Nanobody substitutions against a KTSC domain-containing protein

The target was a KTSC domain-containing protein from Methylomonas, with this sequence: MQMQAVKSSTIEVVGYDKDSRKMRVAFKDRPVQEFCHVPEQLFSDFLKARSKNRFYKRHLQNLFPC

The starting binder was this nanobody, numbered sequentially along its chain: QVQLVESGGGLVQAGGSLRLSCAASGRTSSIGVYGWFRQAPGKEREFVAVVTVIGGYPDYAHSVKGRFTISRDNAKNTVYLQMNSLKPEDTAVYYCAVNVKLSDYSSERYWGQGTQVTVSS

Folding the sequences together gives this model.
């Protein structure tokens, strides 16, 4: 899974794998979290979001457990 | 607690269509994601489709993409699976699932009892 840096006060790097539909979020001060069955367009919109932390809390946080 | 009831399964010939429904009841305001999974005899349960409550983002297993369509009606707490161009290999028990956010750091998944889909040649 390729990880890429993002501009955020709380999130350092993120990654997504189209084939497995897994997403990973590395926070600056917390362990990496993994999300399962994440729609590809949701990840695309996350990358476009003005506030990645707000998007994370609204669309991802605790919604895609493995 | 969330209870899920699937319906719409049955016997259909190859090339036919079925529409599955799953009605959620109980503590439904915290549902964030609906999913469909299936399990054929002697196989592990596999992912079929997912759709989000907020934004309506869908995704599909490669084996069903283009033939199956997931949708949801948030007012009715109901998710649907439109299954077209059915093949014998689609024969399985289909399970509805929901992901519920319990807190900022915990969640829970609930499952229905399943509905049988049988596709004959």
């Amino acid at each position: 899974m390729q990880m890429q840096a993002v501009k955020s006060s709380t999130i350092e790097v993120v990654g997504y794998d189209k084939d497995s539909r897994k997403m990973r979020v590395a926070f600056k001060d917390r362990p990496v979290q993994e999300f399962c069955h994440v729609p590809e367009q949701l990840f695309s919109d996350f990358l476009k979001a003005r506030s990645k932390n707000r998007f994370y809390k609204r669309h991802l946080q605790n919604l895609f457990p493995c | 607690q969330v209870q899920l009831v699937e319906s719409g399964g049955g016997l259909v010939q190859a090339g036919g269509s079925l529409r599955l429904s799953c009605a959620a009841s109980g503590r439904t305001s915290s549902i964030g994601v609906y999913g469909w999974f299936r399990q054929a005899p002697g196989k592990e349960r596999e992912f079929v489709a997912v759709v989000t409550v907020i934004g309506g983002y869908p995704d599909y297993a490669h084996s069903v993409k283009g033939r199956f369509t997931i949708s949801r009606d948030n007012a009715k707490n109901t998710v649907y699976l439109q299954m077209n161009s059915l093949k014998p290999e689609d024969t399985a028990v289909y399970y509805c699932a929901v992901n519920v956010k319990l807190s900022d750091y915990s969640s829970e998944r609930y499952w229905g009892q399943g509905t049988q889909v049988t596709v004959s040649s």

All structures and changes in binding came from computation, and none was measured.

The first candidate carried K101Y in the binder's CDR3 loop and was predicted to bind far worse than the starting design, which remained the incumbent, or best design so far. Lys101 had lain against the target's Gln61 and Asn62 and hydrogen-bonded to Gln61, whereas the tyrosine only grazed them. A rigid ring probably could not follow the path of the slender, flexible lysine.

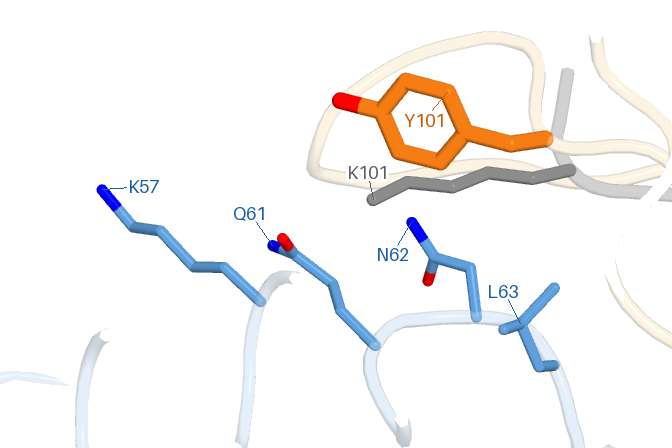
K101Y near the target's Gln61 and Asn62, with the old side chain in gray, the new one in orange and target residues in blue. Dashes in these pictures mark polar contacts in a single prediction; the text follows the consensus of the predictions, so the two can differ.

S106Q, also in CDR3, ranked about level with the incumbent and was not kept. Ser106 only brushed the target's Asn62, and glutamine made no more of that contact despite its longer reach.

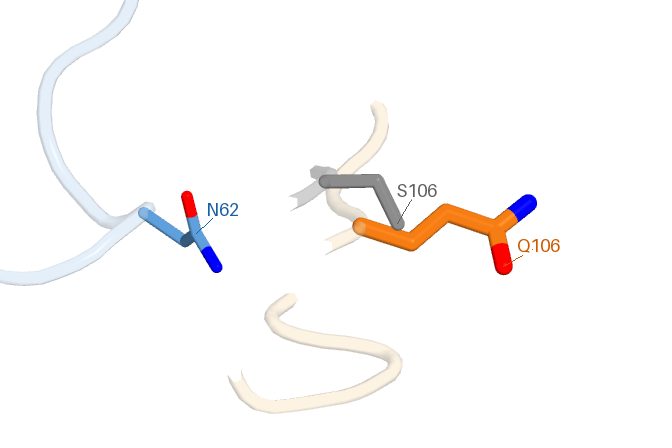
S106Q beside the target's Asn62.

The CDR3 substitution N99D scored above the incumbent and was carried forward. Asn99 had hydrogen-bonded to the target's backbone at Leu63. Aspartate, similar in shape but negatively charged, bonded to the backbone at Phe64 instead and stayed against the target's Pro65. Elsewhere, the binder's Lys65 no longer sat close to the like charge of the target's Arg21, and its Lys101 lost the hydrogen bond to the target's Gln61. The new backbone bond or the eased repulsion may have accounted for the gain.

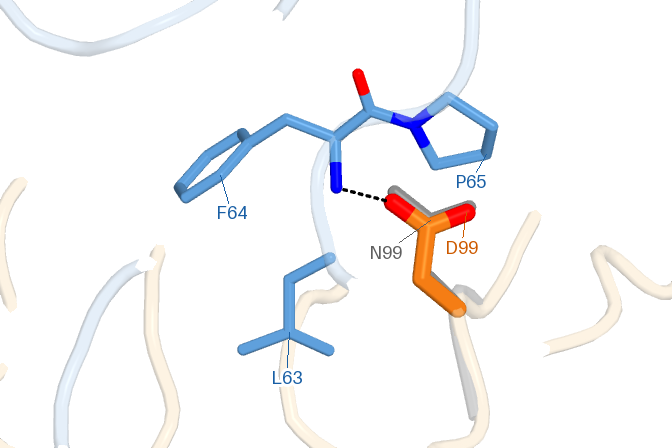
N99D with the target's Leu63, Phe64 and Pro65.

With G32R in CDR1, the next candidate was predicted to bind better and became the incumbent. Glycine, having no side chain, had scarcely reached the target's Leu63, while arginine rested against it. Arginine has a hydrocarbon stretch beneath its charged tip, which may have helped cover the nonpolar leucine. The gain came even though the binder's Lys101 lost contact with the target's Asn62, as did the backbone of its Ser103, which had been hydrogen-bonded there.

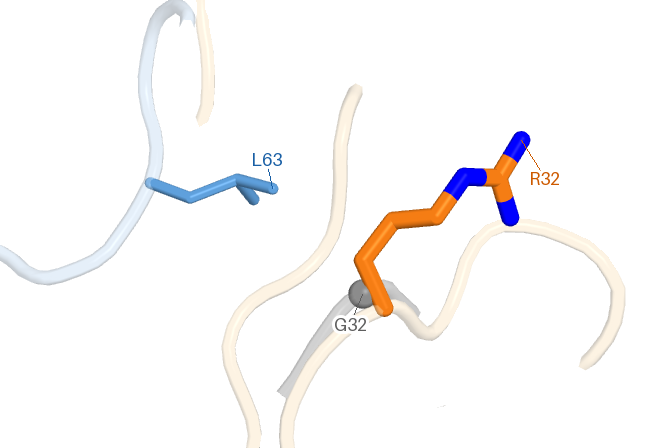
G32R next to the target's Leu63.

S106T left the ranking essentially unchanged and was set aside. Threonine kept the hydroxyl of the binder's serine and added a methyl group, but it too stayed at the fringe of the target's Asn62.

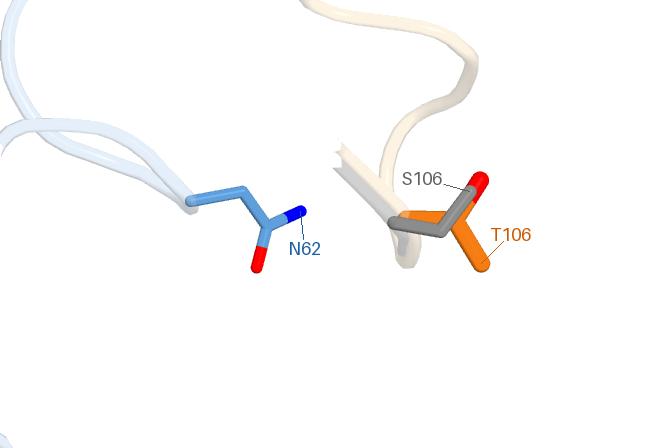
S106T and the target's Asn62.

One position along CDR3, S107A ranked better and joined N99D and G32R in the incumbent. Ser107 had leaned on the target's Asn62 and hydrogen-bonded to its backbone. Alanine kept the close contact but gave up the bond, and the backbone of the binder's Asp104 also lost a hydrogen bond to Asn62. These losses did not explain the improvement, though they suggested that a small side chain could serve here without a hydroxyl.

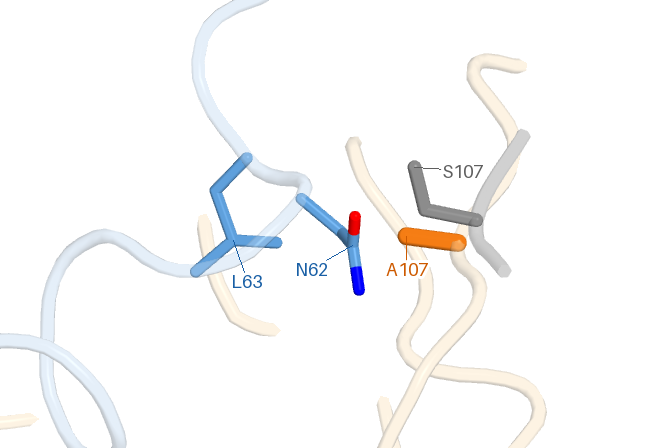
S107A with the target's Asn62 and Leu63.

The candidate with D104L in CDR3 scored about the same as the incumbent, which stayed in place. Neither aspartate nor leucine did more than skim the target's Gln61 and Asn62. The binder's Lys101 picked up a hydrogen bond to the target's Gln61 backbone and a contact with its Leu63, without evident benefit.

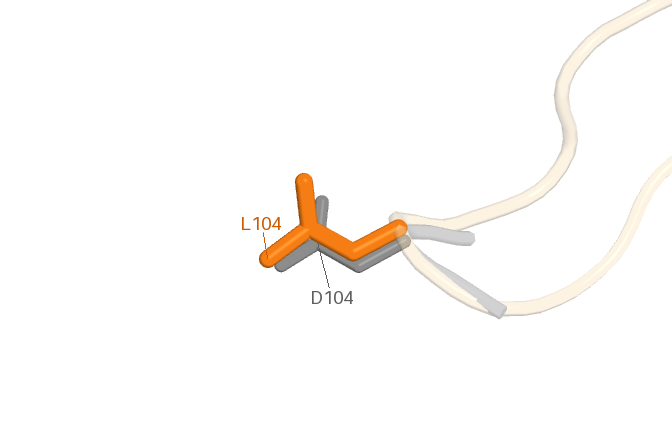
D104L, with no target residue near enough to be drawn.

In CDR2, P58V made no clear difference to predicted binding and was not retained. Proline and valine each had only glancing contact with the target's Pro39, and the backbone constraint imposed by the binder's proline ring was apparently dispensable.

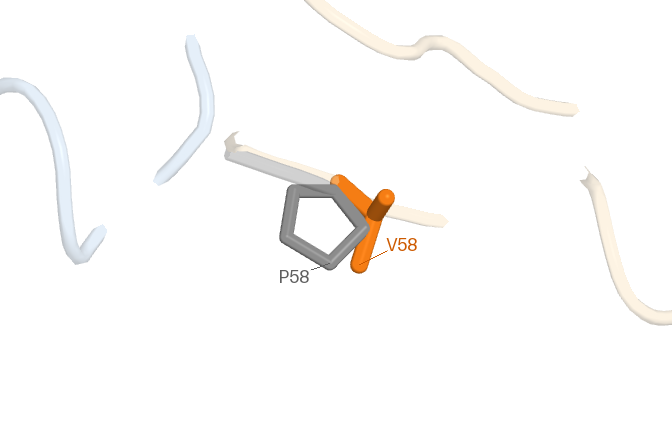
P58V, with no target residue close enough to appear.

K101R ranked alongside the incumbent, so lysine stayed. By this stage the binder's Lys101 had only a faint contact with the target's Lys57. Arginine hydrogen-bonded to the target's backbone at Lys57 and Gln61 and lay against its Leu63. The cost of immobilizing a long side chain and stripping water from it may have offset those additions. Together with the tyrosine result, obtained in an earlier design, this suggested that the position suited a flexible, positively charged residue.

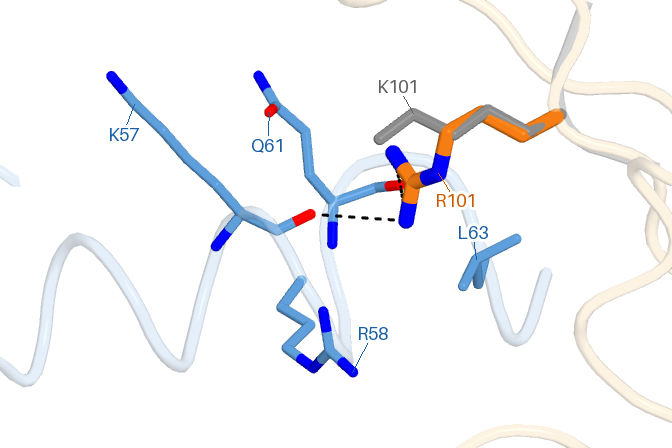
K101R among the target's Lys57, Arg58, Gln61 and Leu63.

Y105S in CDR3 was predicted to bind about as well as the incumbent and was not adopted. This residue hydrogen-bonded to the target's Asn62 through its own backbone, and the bond survived the removal of the ring, which probably explained the tolerance. The binder's Lys101 also gained contact with the target's Leu63.

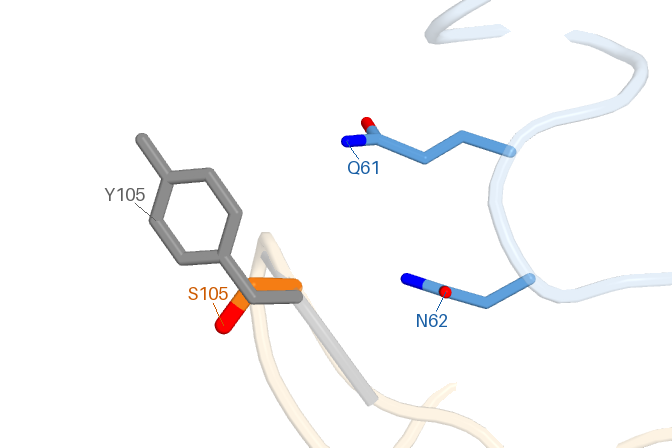
Y105S near the target's Gln61 and Asn62.

Y57S in CDR2 scored far below the incumbent and was dropped. Tyr57 had spread across the target's Pro39, Gln41, Leu42 and Asp45, where a loop runs into a helix, and had hydrogen-bonded to Asp45. Serine reached only Pro39. The binder's Thr52 also lost contact with the target's Phe64, and a new contact between the binder's Phe47 and the target's Arg21 did not compensate. The small side chain presumably left too much of this patch uncovered.

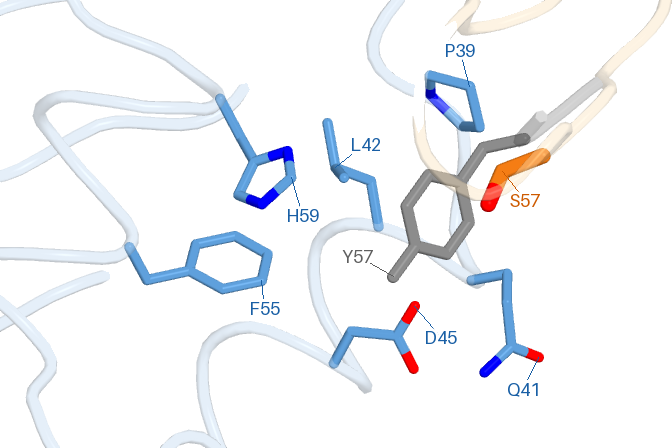
Y57S with the target's Pro39, Gln41, Leu42 and Asp45.

At the same position, Y57K was predicted to bind far worse, and the incumbent stood. Lysine could in principle pair with the target's acidic Asp45, but it formed no salt bridge and merely grazed the target's Pro39 and Gln41. The binder's Val33, Thr52 and Ile54 also lost their respective contacts with the target's Leu63, Phe64 and Arg58, although its Lys101 gained a bond to the target's Gln61 backbone. Length and an opposite charge seemed to be no replacement for a broad ring.

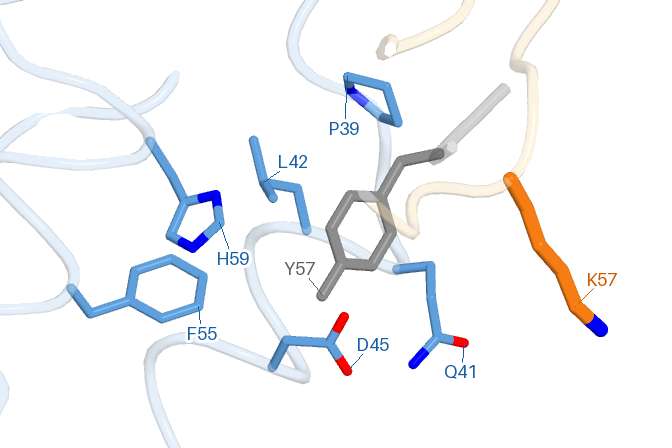
Y57K facing the target's Pro39, Gln41, Leu42 and Asp45.

Y57L ranked worse than the incumbent and was discarded. Leucine held on to the target's Pro39, Gln41 and Leu42 but lost both the contact and the hydrogen bond with Asp45, and the binder's Thr52 again parted from the target's Phe64. The penalty was smaller than with serine or lysine, consistent with nonpolar bulk doing part of the tyrosine's job.

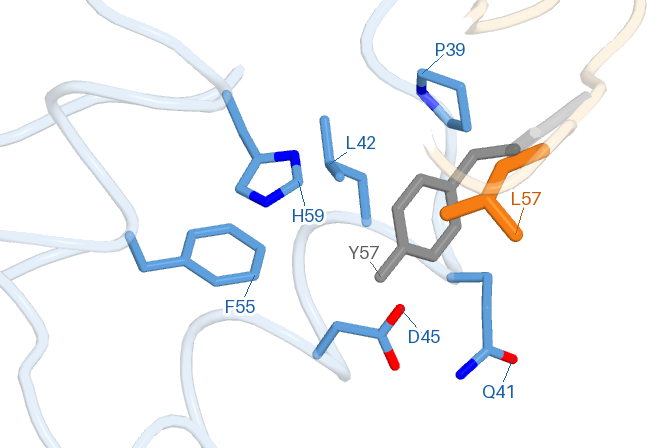
Y57L beside the target's Pro39, Gln41, Leu42 and Asp45.

Back in CDR3, D104P scored on a par with the incumbent and did not replace it. Proline, like aspartate, hardly met the target's Gln61 and Asn62, and the binder's Lys101 gained the same contacts as it had with D104L. Since acidic, branched nonpolar and cyclic residues all fared alike, this side chain probably contributed little.

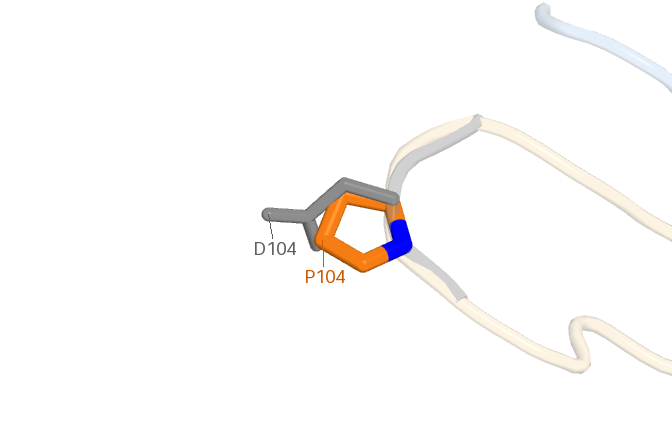
D104P, with no target residue within drawing range.

The Y57F candidate was predicted to bind worse, so tyrosine was retained. Phenylalanine still covered the target's Pro39, Gln41, Leu42 and Asp45, but without a hydroxyl it could not hydrogen-bond to Asp45. Nearby, the binder's Val33 and Ile54 lost contact with the target's Leu63 and Arg58, respectively, while its Thr52 reached the target's Pro39 and its Lys101 engaged the target's Gln61 backbone and Leu63. Because only the hydroxyl had been removed, that group appeared to matter, whether through the bond itself or by holding the loop in position.

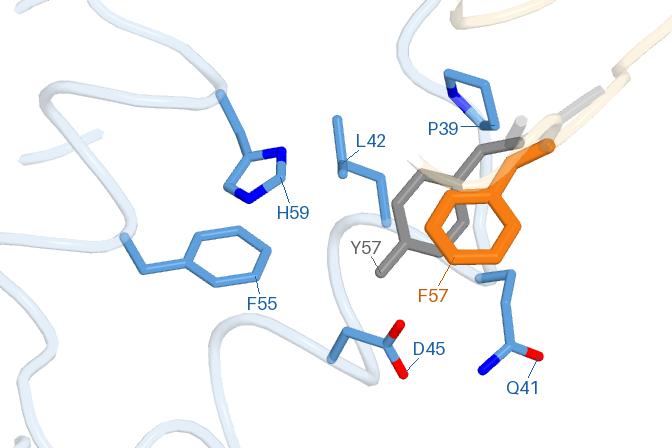
Y57F and the target's Pro39, Gln41, Leu42 and Asp45.

S106T came up again, now next to the binder's Ala107, and ranked about even with the incumbent. Contact with the target's Asn62 was marginal before and after, and serine remained.

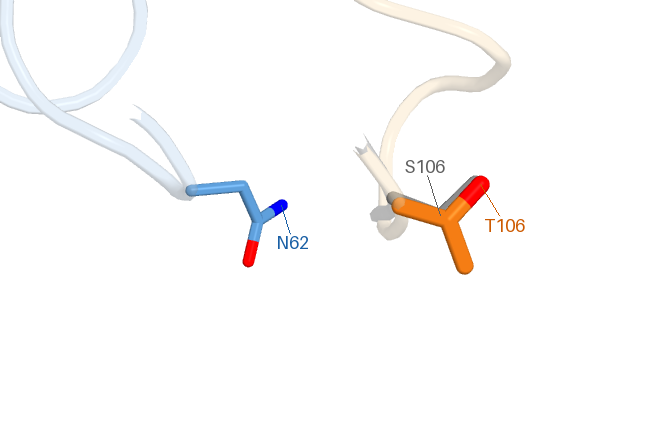
S106T shown with the target's Asn62.

I54S in CDR2 scored far below the incumbent and was not taken forward. Ile54 had nestled against the target's Arg58 and His59, both in a helix, and serine scarcely reached either. Although these target residues are polar, an arginine's stem and a histidine's ring offer surfaces for a nonpolar side chain to cover, and losing that fit was the likely cause.

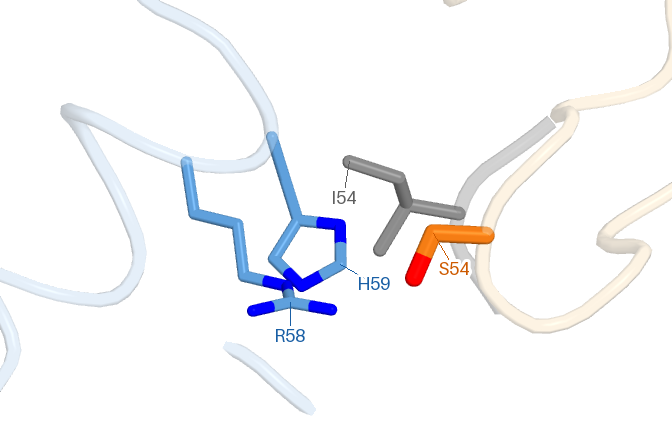
I54S with the target's Arg58 and His59.

The best design overall carried G32R/N99D/S107A and was predicted to bind far better than the starting nanobody, with a confidently modelled interface. Its sequence was: QVQLVESGGGLVQAGGSLRLSCAASGRTSSIRVYGWFRQAPGKEREFVAVVTVIGGYPDYAHSVKGRFTISRDNAKNTVYLQMNSLKPEDTAVYYCAVDVKLSDYSAERYWGQGTQVTVSS

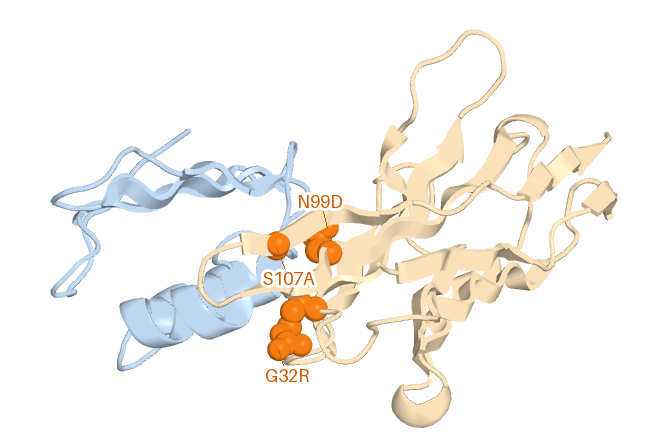
The whole final complex, with the target in pale blue, the binder in pale orange and the side chains that differ from the start as orange spheres.

The predictions favored a binder anchored by CDR2. Position 57 called for tyrosine, with a ring to cover the target's Pro39, Gln41 and Leu42 and a hydroxyl to meet its Asp45. Position 54 favored the nonpolar bulk of isoleucine against the target's Arg58 and His59. The modelled interface also included a salt bridge from the binder's Asp59 to the target's Arg21, the binder's Val33 and Thr52 against the target's Phe64, and the framework residues Phe37 and Phe47 against the target's His37, though none of these positions was varied.

Along the target's loop from Asn62 to Pro65, the predictions preferred arginine at binder position 32 to reach Leu63, aspartate at 99 to meet the Phe64 backbone, and a small alanine at 107 against Asn62. Binder position 101 accepted lysine or arginine, while 58, 104, 105 and 106 were indifferent to the substitutions tried. The predictions argued against replacing Tyr57, even with phenylalanine, against shrinking Ile54 to serine, and against putting tyrosine at 101.